Student: What is the starting design, and how does it sit on its target?

The target is a globin: MTPDQPQQIPFSPSPKQTPYEAIGGAERLRKLVEAFYKRVKADPDLSPIFPEDLTPVMEKQYKFLTQFLGGPSLYTDEYGPPRLRMRHLPFPITPKRAKAWLNCMAQAMDEVGLEGPARDLFFHRLVLTAEHMINAEDDNQPRQ

The starting binder is a 69-residue minibinder: MSNEELDRRLREILSRMKRLAQEDDPEEREEGWEDLERDKERFLRDVGPGPDRNSLEAIFAFMRDYYNN

Folding the sequences together gives this model.
């Protein structure tokens, strides 16, 4: 018997507990990012549009997901300041691509054991975000 | 705040960001972003400090970068 309290569970009121800490913090999250991009590389709808070297994308994703799970503000601290550009257009994202992305993330969450109410809220927010990023149609219109 | 209410307010702000990103008039876009920032700050204040607020801040920063000029 070892009632090893996982280092990240307690409702102790001392420092605030985050879902990020409760799921295993940085170690679990890096595994999530690895599991996610493993699937992205294998996905026929996503792999052609991602760069060959995923290392910079994975690091940025790690910082985003850290904060997205309620952890430290790694993302906004580094990417928060506005860039001085006037010519940006949203990158085209179709419903098919958004769905593929969300599916890869859901499967990655399954692989690393991210579950429970924090996962449900997290994934729901990803769905809402992805819905609002959609700004192009699938090639479902005959463009003969 | 309930998850349903948080979801509804998040969806509203994201929809406004998308609309503003498509606004061709730079003066209206700037004014709209200022209004949106005020409402976003109020939303984050209503949520209060904690993991939900940190998560929402990441979403808004990501979408701002996605739509950024």
């Amino acid at each position: 018997m070892t009632p090893d309290q996982p280092q990240q569970i307690p409702f102790s009121p001392s420092p605030k507990q985050t879902p990020y800490e409760a799921i295993g913090g940085a170690e679990r999250l890096r595994k999530l990012v690895e599991a996610f991009y493993k699937r992205v590389k294998a996905d026929p709808d996503l792999s052609p549009i991602f760069p060959e070297d995923l290392t910079p994308v994975m690091e940025k994703q790690y910082k985003f997901l850290t904060q997205f799970l309620g952890g430290p503000s790694l993302y906004t601290d580094e990417y928060g300041p506005p860039r001085l550009r006037m010519r940006h257009l949203p990158f085209p994202i179709t419903p098919k691509r958004a769905k593929a992305w969300l599916n890869c993330m859901a499967q990655a969450m399954d692989e690393v054991g991210l579950e429970g109410p924090a996962r449900d809220l997290f994934f729901h927010r990803l769905v809402l975000t992805a819905e609002h990023m959609i700004n192009a149609e699938d090639d479902n219109q005959p463009r003969q | 705040m309930s998850n349903e209410e948080l979801d509804r307010r998040l969806r509203e702000i994201l929809s406004r960001m998308k609309r503003l990103a498509q606004e061709d008039d730079p003066e209206e876009r700037e004014e709209g972003w200022e209004d949106l920032e005020r409402d976003k700050e109020r939303f984050l204040r209503d949520v209060g400090p904690g993991p939900d607020r940190n998560s929402l801040e990441a979403i808004f920063a990501f979408m701002r970068d996605y739509y950024n000029n």

Tutor: The structures and binding effects here all come from a model, with nothing measured in the lab. The binder leans mainly on its first and third helices. In helix 3, A58, I59, F62 and M63 cover a largely nonpolar target surface that includes F64, F68 and M133. Binder D52 forms a salt bridge with target R125, and binder Y66 and Y67 hydrogen-bond to the backbone of target M133 and H132. Helix 1 runs along target H124, L128 and H132.

Student: The first trial is A58M, in helix 3. What happens?

Tutor: Predicted affinity falls, so the starting design stays. The alanine sits against target F64 and Q67. Methionine keeps both and reaches target Y75 and P82, but binder F62 loses its packing on Y75. The longer side chain may be crowding its aromatic neighbor.

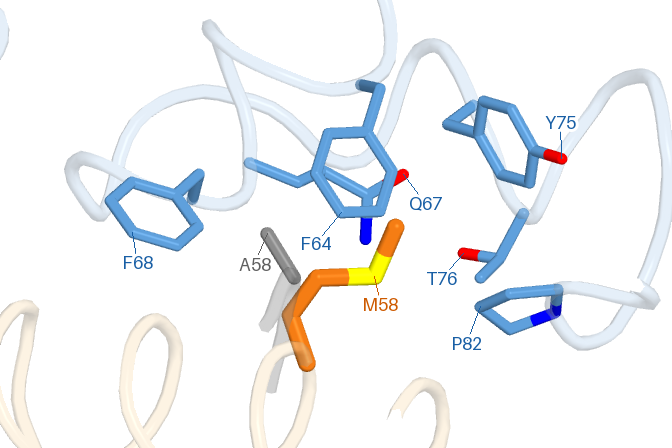
A58M near target F64, Q67, Y75 and P82, with the old side chain gray, the new one orange and target residues blue. In every panel, a dashed line is a polar contact in that particular model; the text goes by what most predictions agree on, which may be fewer bonds.

Student: What about K18L in helix 1 with N54Q in helix 3?

Tutor: Predicted affinity holds about level, and neither change is kept. Leucine cannot make the lysine's hydrogen bond to the backbone of target I134, and it only grazes target H132. Glutamine keeps the asparagine's contact with target G70 and G71, packs against Q67 and adds a hydrogen bond to S73. A loss and a gain may be cancelling.

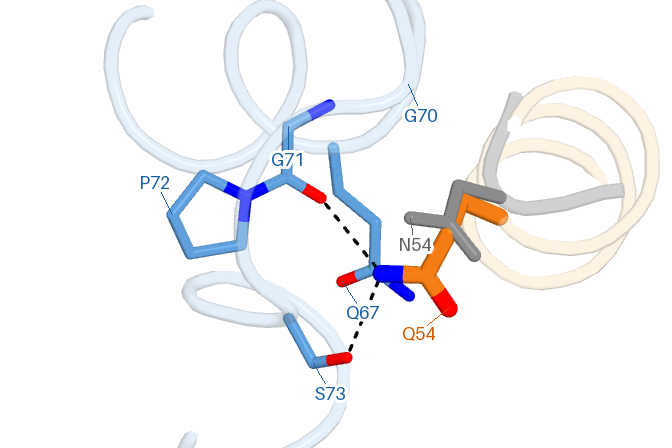
N54Q beside target Q67, G70, G71 and S73.

Student: And L10M with R11E, both in helix 1?

Tutor: The pair is predicted to be harmless but no help, so it is dropped. Methionine rests on target L128 just as leucine does. The arginine hardly reaches the target, while glutamate packs on L128 but brings its negative charge near target E131, which may offset the added contact.

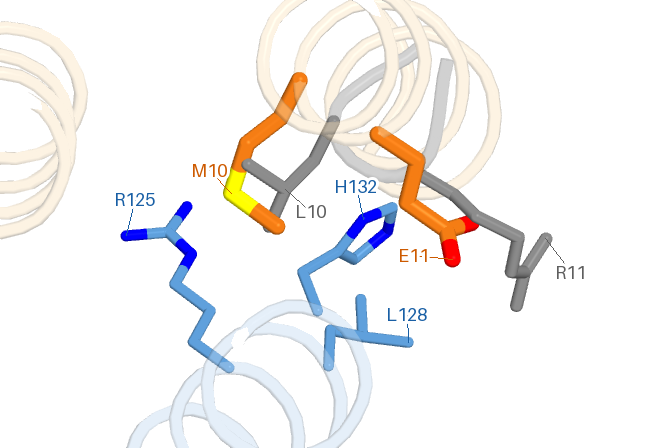
R11E and L10M with target R125, L128 and H132.

Student: How does R11N in helix 1 fare with A61I in helix 3?

Tutor: The modelled interface improves, and this becomes the best design so far. Asparagine hydrogen-bonds to target H132, though binder S15 loses its own bond there. At 61, alanine touches only target Y75, whereas isoleucine spreads across Y75, T76, Y79 and G80. Binder E57 and R64 also gain hydrogen bonds to that stretch. The branched, nonpolar side chain plausibly fills spare room, but the two changes cannot be credited separately.

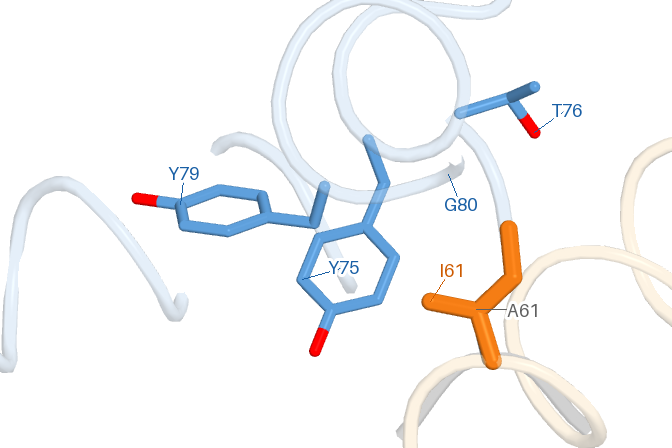
A61I against target Y75, T76, Y79 and G80.

Student: Building on that, what do N11L and S55M do?

Tutor: The predicted effect is neutral, and both are set aside. Leucine trades the hydrogen bond to target H132 for packing on L128. In helix 3, methionine gives up the serine's hydrogen bonds to target R125 and the F68 backbone, but lies against both residues. Nonpolar contact seems to make up for the lost polar bonds.

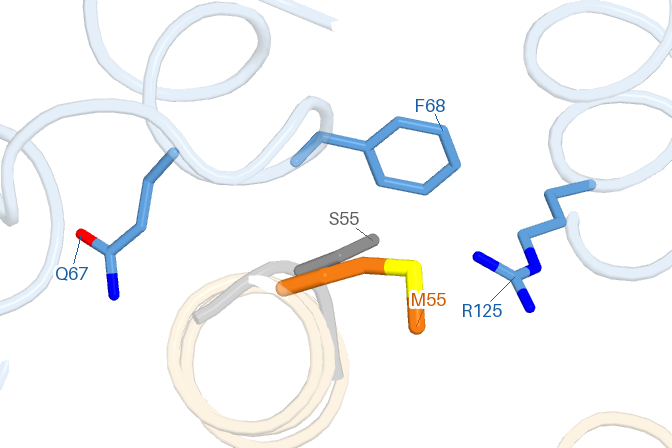
S55M among target Q67, F68 and R125.

Student: What comes of P51A with I61T?

Tutor: The predicted effect is strongly negative, so the pair is rejected. Binder P51, at the start of helix 3, ordinarily rests on target T18 and G70, and I61 covers the patch around target Y75. With both changed, the model cannot place the binder reliably. Losing proline's rigidity could matter, as could a smaller, more polar residue at 61, but there are no new contacts to judge by.

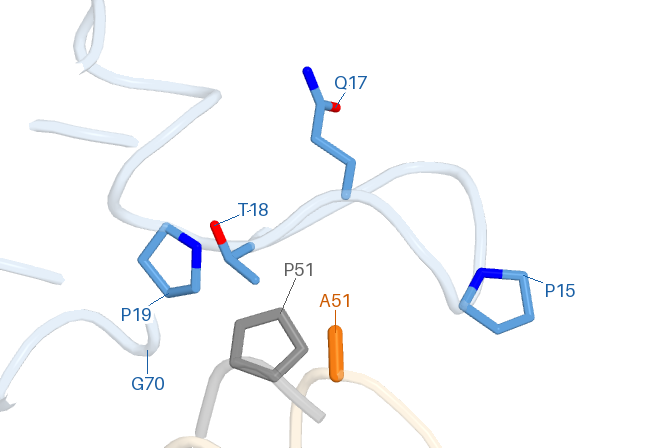
P51A near target T18, P19 and G70.

Student: How about L10T with A58Y?

Tutor: This is expected to be a much weaker binder, and it goes no further. Position 10 only brushes target L128 with either residue. Tyrosine at 58 adds target F68 to the alanine's contacts with F64 and Q67, but the binder shifts, and its N54 loses a backbone hydrogen bond to Q67. Together with A58M, this suggests little room at 58, though L10T may contribute.

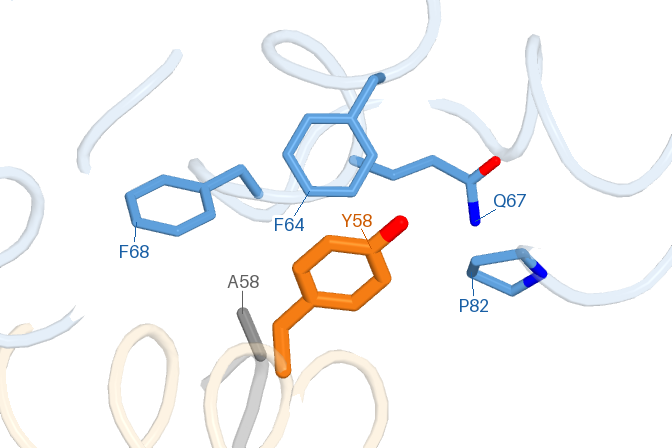
A58Y with target F64, Q67, F68 and P82, the old binder laid onto the new pose.

Student: What follows from S55A with N69Q?

Tutor: Predicted affinity is essentially unchanged, so the best design so far stands. Alanine still touches target F68 but lacks the serine's hydrogen bonds. At the binder's tail, where asparagine makes only glancing contact, Q69 forms a backbone hydrogen bond with target H88. Since both S55A and S55M appear in neutral pairs, the serine's hydroxyl looks dispensable.

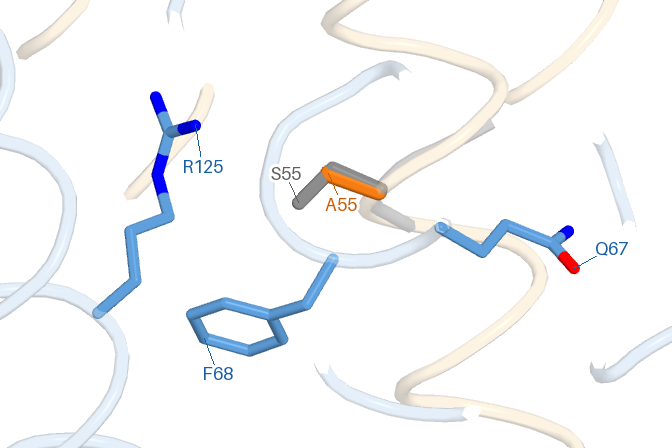
S55A with target Q67, F68 and R125.

Student: And Y66E, near the end of helix 3?

Tutor: The modelled interface deteriorates, so tyrosine stays. It packs on target P90 and M133 and hydrogen-bonds to N135 and the M133 backbone. Glutamate retains only the packing on M133. The site appears to suit a ring with a polar tip, which can cover nonpolar surface and donate a hydrogen bond, better than a carboxylate.

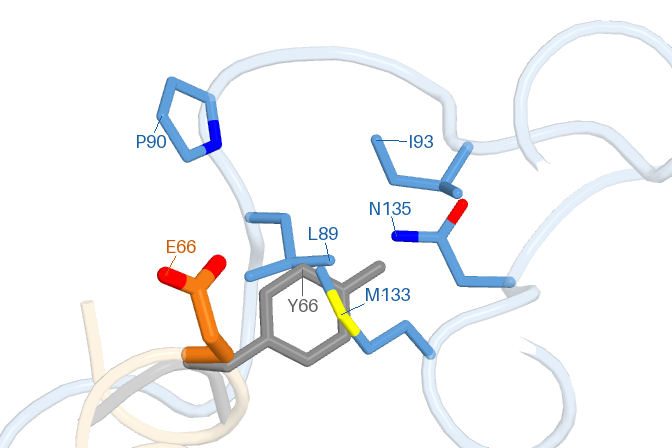
Y66E near target P90, I93, M133 and N135.

Student: What does L14Q do in helix 1?

Tutor: Predicted affinity rises, making this the best design so far. Leucine simply lies against target H132. Glutamine preserves that contact and adds a hydrogen bond to target T129, while binder A21 picks up a backbone bond to target R87. An amide probably suits this spot because it can pair with the threonine's hydroxyl, which leucine cannot.

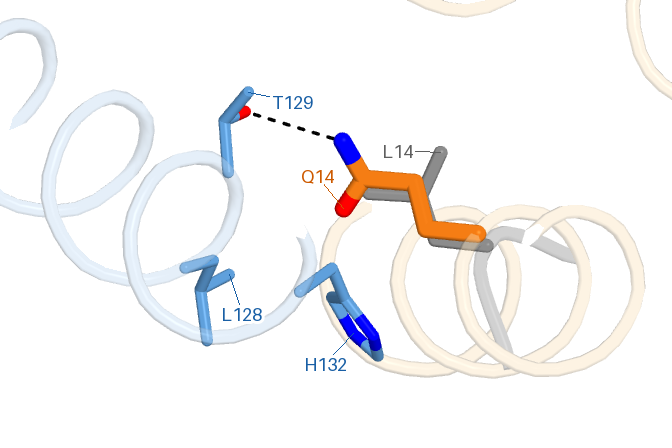
L14Q beside target L128, T129 and H132.

Student: With Q14 in place, what is the effect of D52Q?

Tutor: It is predicted to be very harmful, and aspartate is retained. Early in helix 3, D52 forms the salt bridge with target R125, whereas neutral glutamine finds no lasting partner. The charge pair likely anchors this end of the helix.

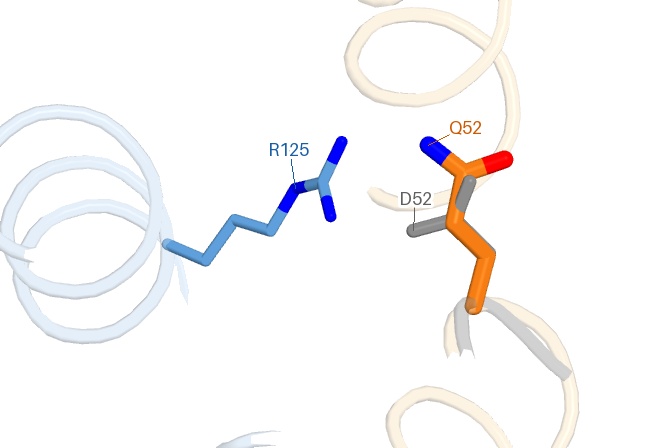
D52Q and target R125.

Student: What about N54Q on its own?

Tutor: The predicted effect is positive, and the change joins the best design so far. Both amides touch target G70 and hydrogen-bond to the G71 backbone. Glutamine, one carbon longer, also packs against target Q67 and bonds to S73, so reach is the likely advantage. K18L may have masked this benefit earlier, although the rest of the binder has changed since then too.

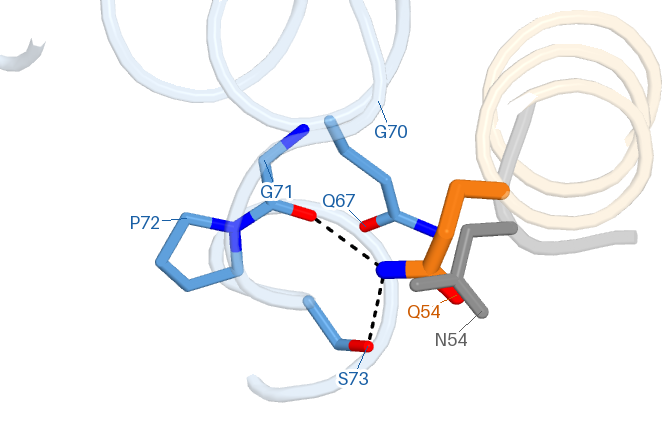
N54Q alongside target Q67, G70, G71 and S73.

Student: From there, how does S15D do with P51A?

Tutor: Predicted affinity falls sharply, and both are discarded. Binder S15 in helix 1 only skims target H132, and P51 rests on target T18. After the changes, no dependable binding position emerges. P51A is common to both trials that end this way, which casts suspicion on it, but it never appears alone.

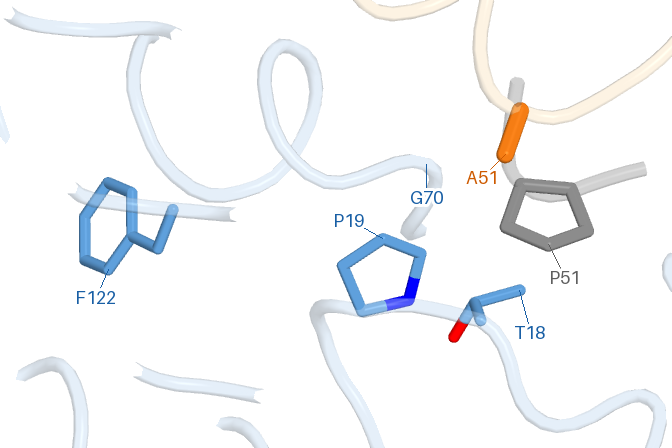
P51A with target T18, P19, G70 and F122.

Student: What happens with A21G, in helix 1?

Tutor: The modelled interface deteriorates badly, so alanine remains. A21 makes a backbone hydrogen bond to target H88, while glycine holds no consistent contact. The binder shifts, and its D52 loses the salt bridge to target R125. Glycine has the same backbone bonding groups, so the cause may be its flexibility loosening the helix.

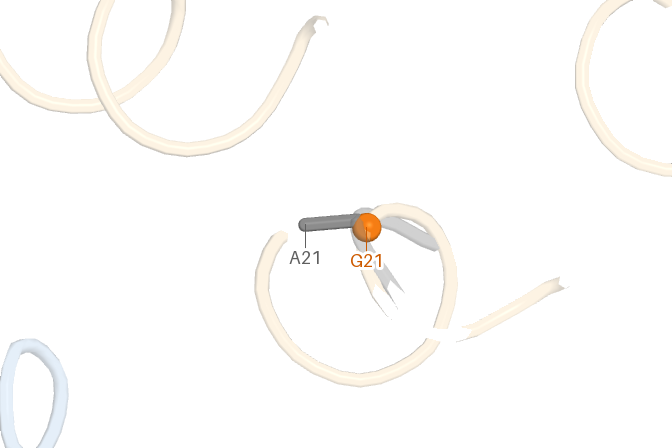
A21G, with the old binder laid onto the new pose and no target residue close enough to draw.

Student: And D52Q together with Y67L, both in helix 3?

Tutor: A far weaker binder is expected, and neither change carries forward. Q52 manages a hydrogen bond to target R125, but that is no salt bridge. Leucine lacks the tyrosine's hydroxyl, loses the bond to the backbone of target H132 and settles on nothing else. Because D52Q is already so costly in the earlier trial, the share due to Y67L is unclear.

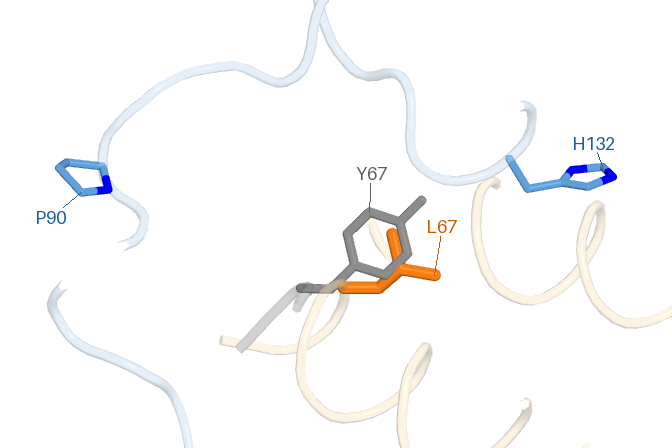
Y67L near target P90 and H132.

Student: What does D52Q do alone, now that the binder carries Q54?

Tutor: Predicted affinity again drops steeply, so D52 stays. The salt bridge gives way to faint contact with target R125, the binder moves, and its Q14 loses the hydrogen bond to target T129. This strengthens the inference that the negative charge helps hold the whole binder in position.

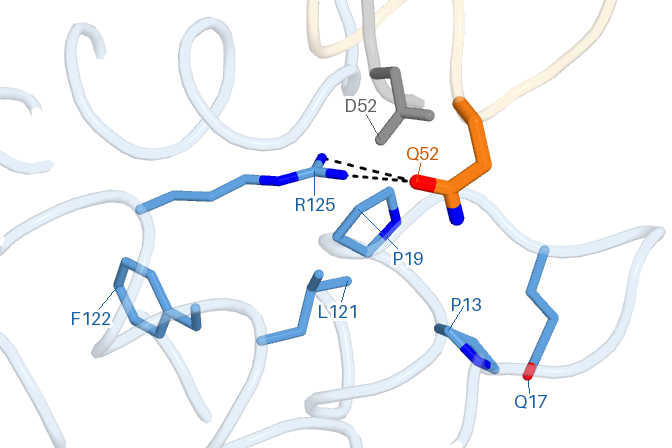
D52Q with target L121, F122 and R125.

Student: How do Q14L and I61L fare together?

Tutor: They are predicted to be harmful and are not adopted. Leucine at 14 keeps touching target H132 but gives up the bond to T129, undoing an earlier gain. Leucine at 61 leaves the isoleucine's patch on target Y75, T76, Y79 and G80 for P82, and the binder shifts. Where the side chain branches may matter, though the change at 14 could account for the decline.

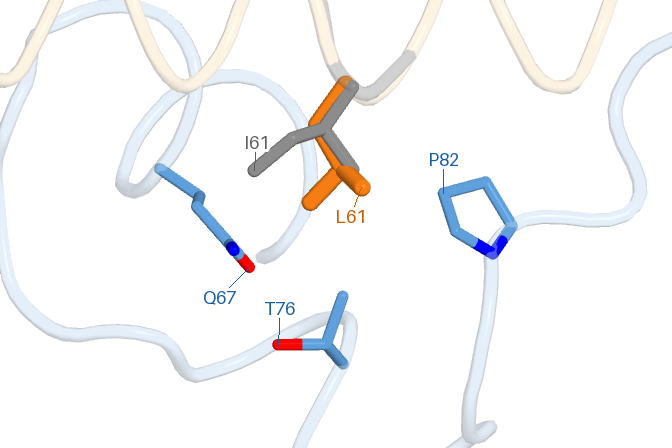
I61L with target Q67, T76 and P82, the old binder laid onto the new pose.

Student: Which design comes out best overall?

Tutor: The one carrying R11N, L14Q, N54Q and A61I. Its interface is modelled with confidence, and it is predicted to bind far better than the start.

Its sequence is: MSNEELDRRLNEIQSRMKRLAQEDDPEEREEGWEDLERDKERFLRDVGPGPDRQSLEAIFIFMRDYYNN

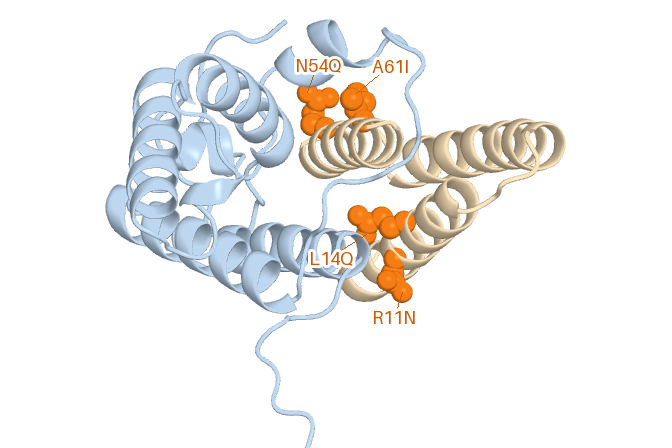
The final complex, with the target pale blue, the binder pale orange and side chains that differ from the start as orange spheres.

Student: So what does this target want from a binder?

Tutor: The predictions most clearly favor a negative charge at binder position 52, facing target R125. They also favor glutamine at 14 and 54, where its amide reaches target T129 and the G70 to S73 loop, and tyrosine at 66 against target M133 and N135. Position 58 appears to need a small side chain beside target F64 and Q67. Isoleucine at 61 fits the patch from target Y75 to G80, though its evidence comes from paired changes. Binder I59, F62 and M63 supply nonpolar packing and are never varied, while 11 and 55 seem tolerant.

The predictions argue against neutralizing D52, enlarging A58, and putting glutamate at 66 or glycine at 21. With less certainty, they favor keeping P51 and Y67 as well.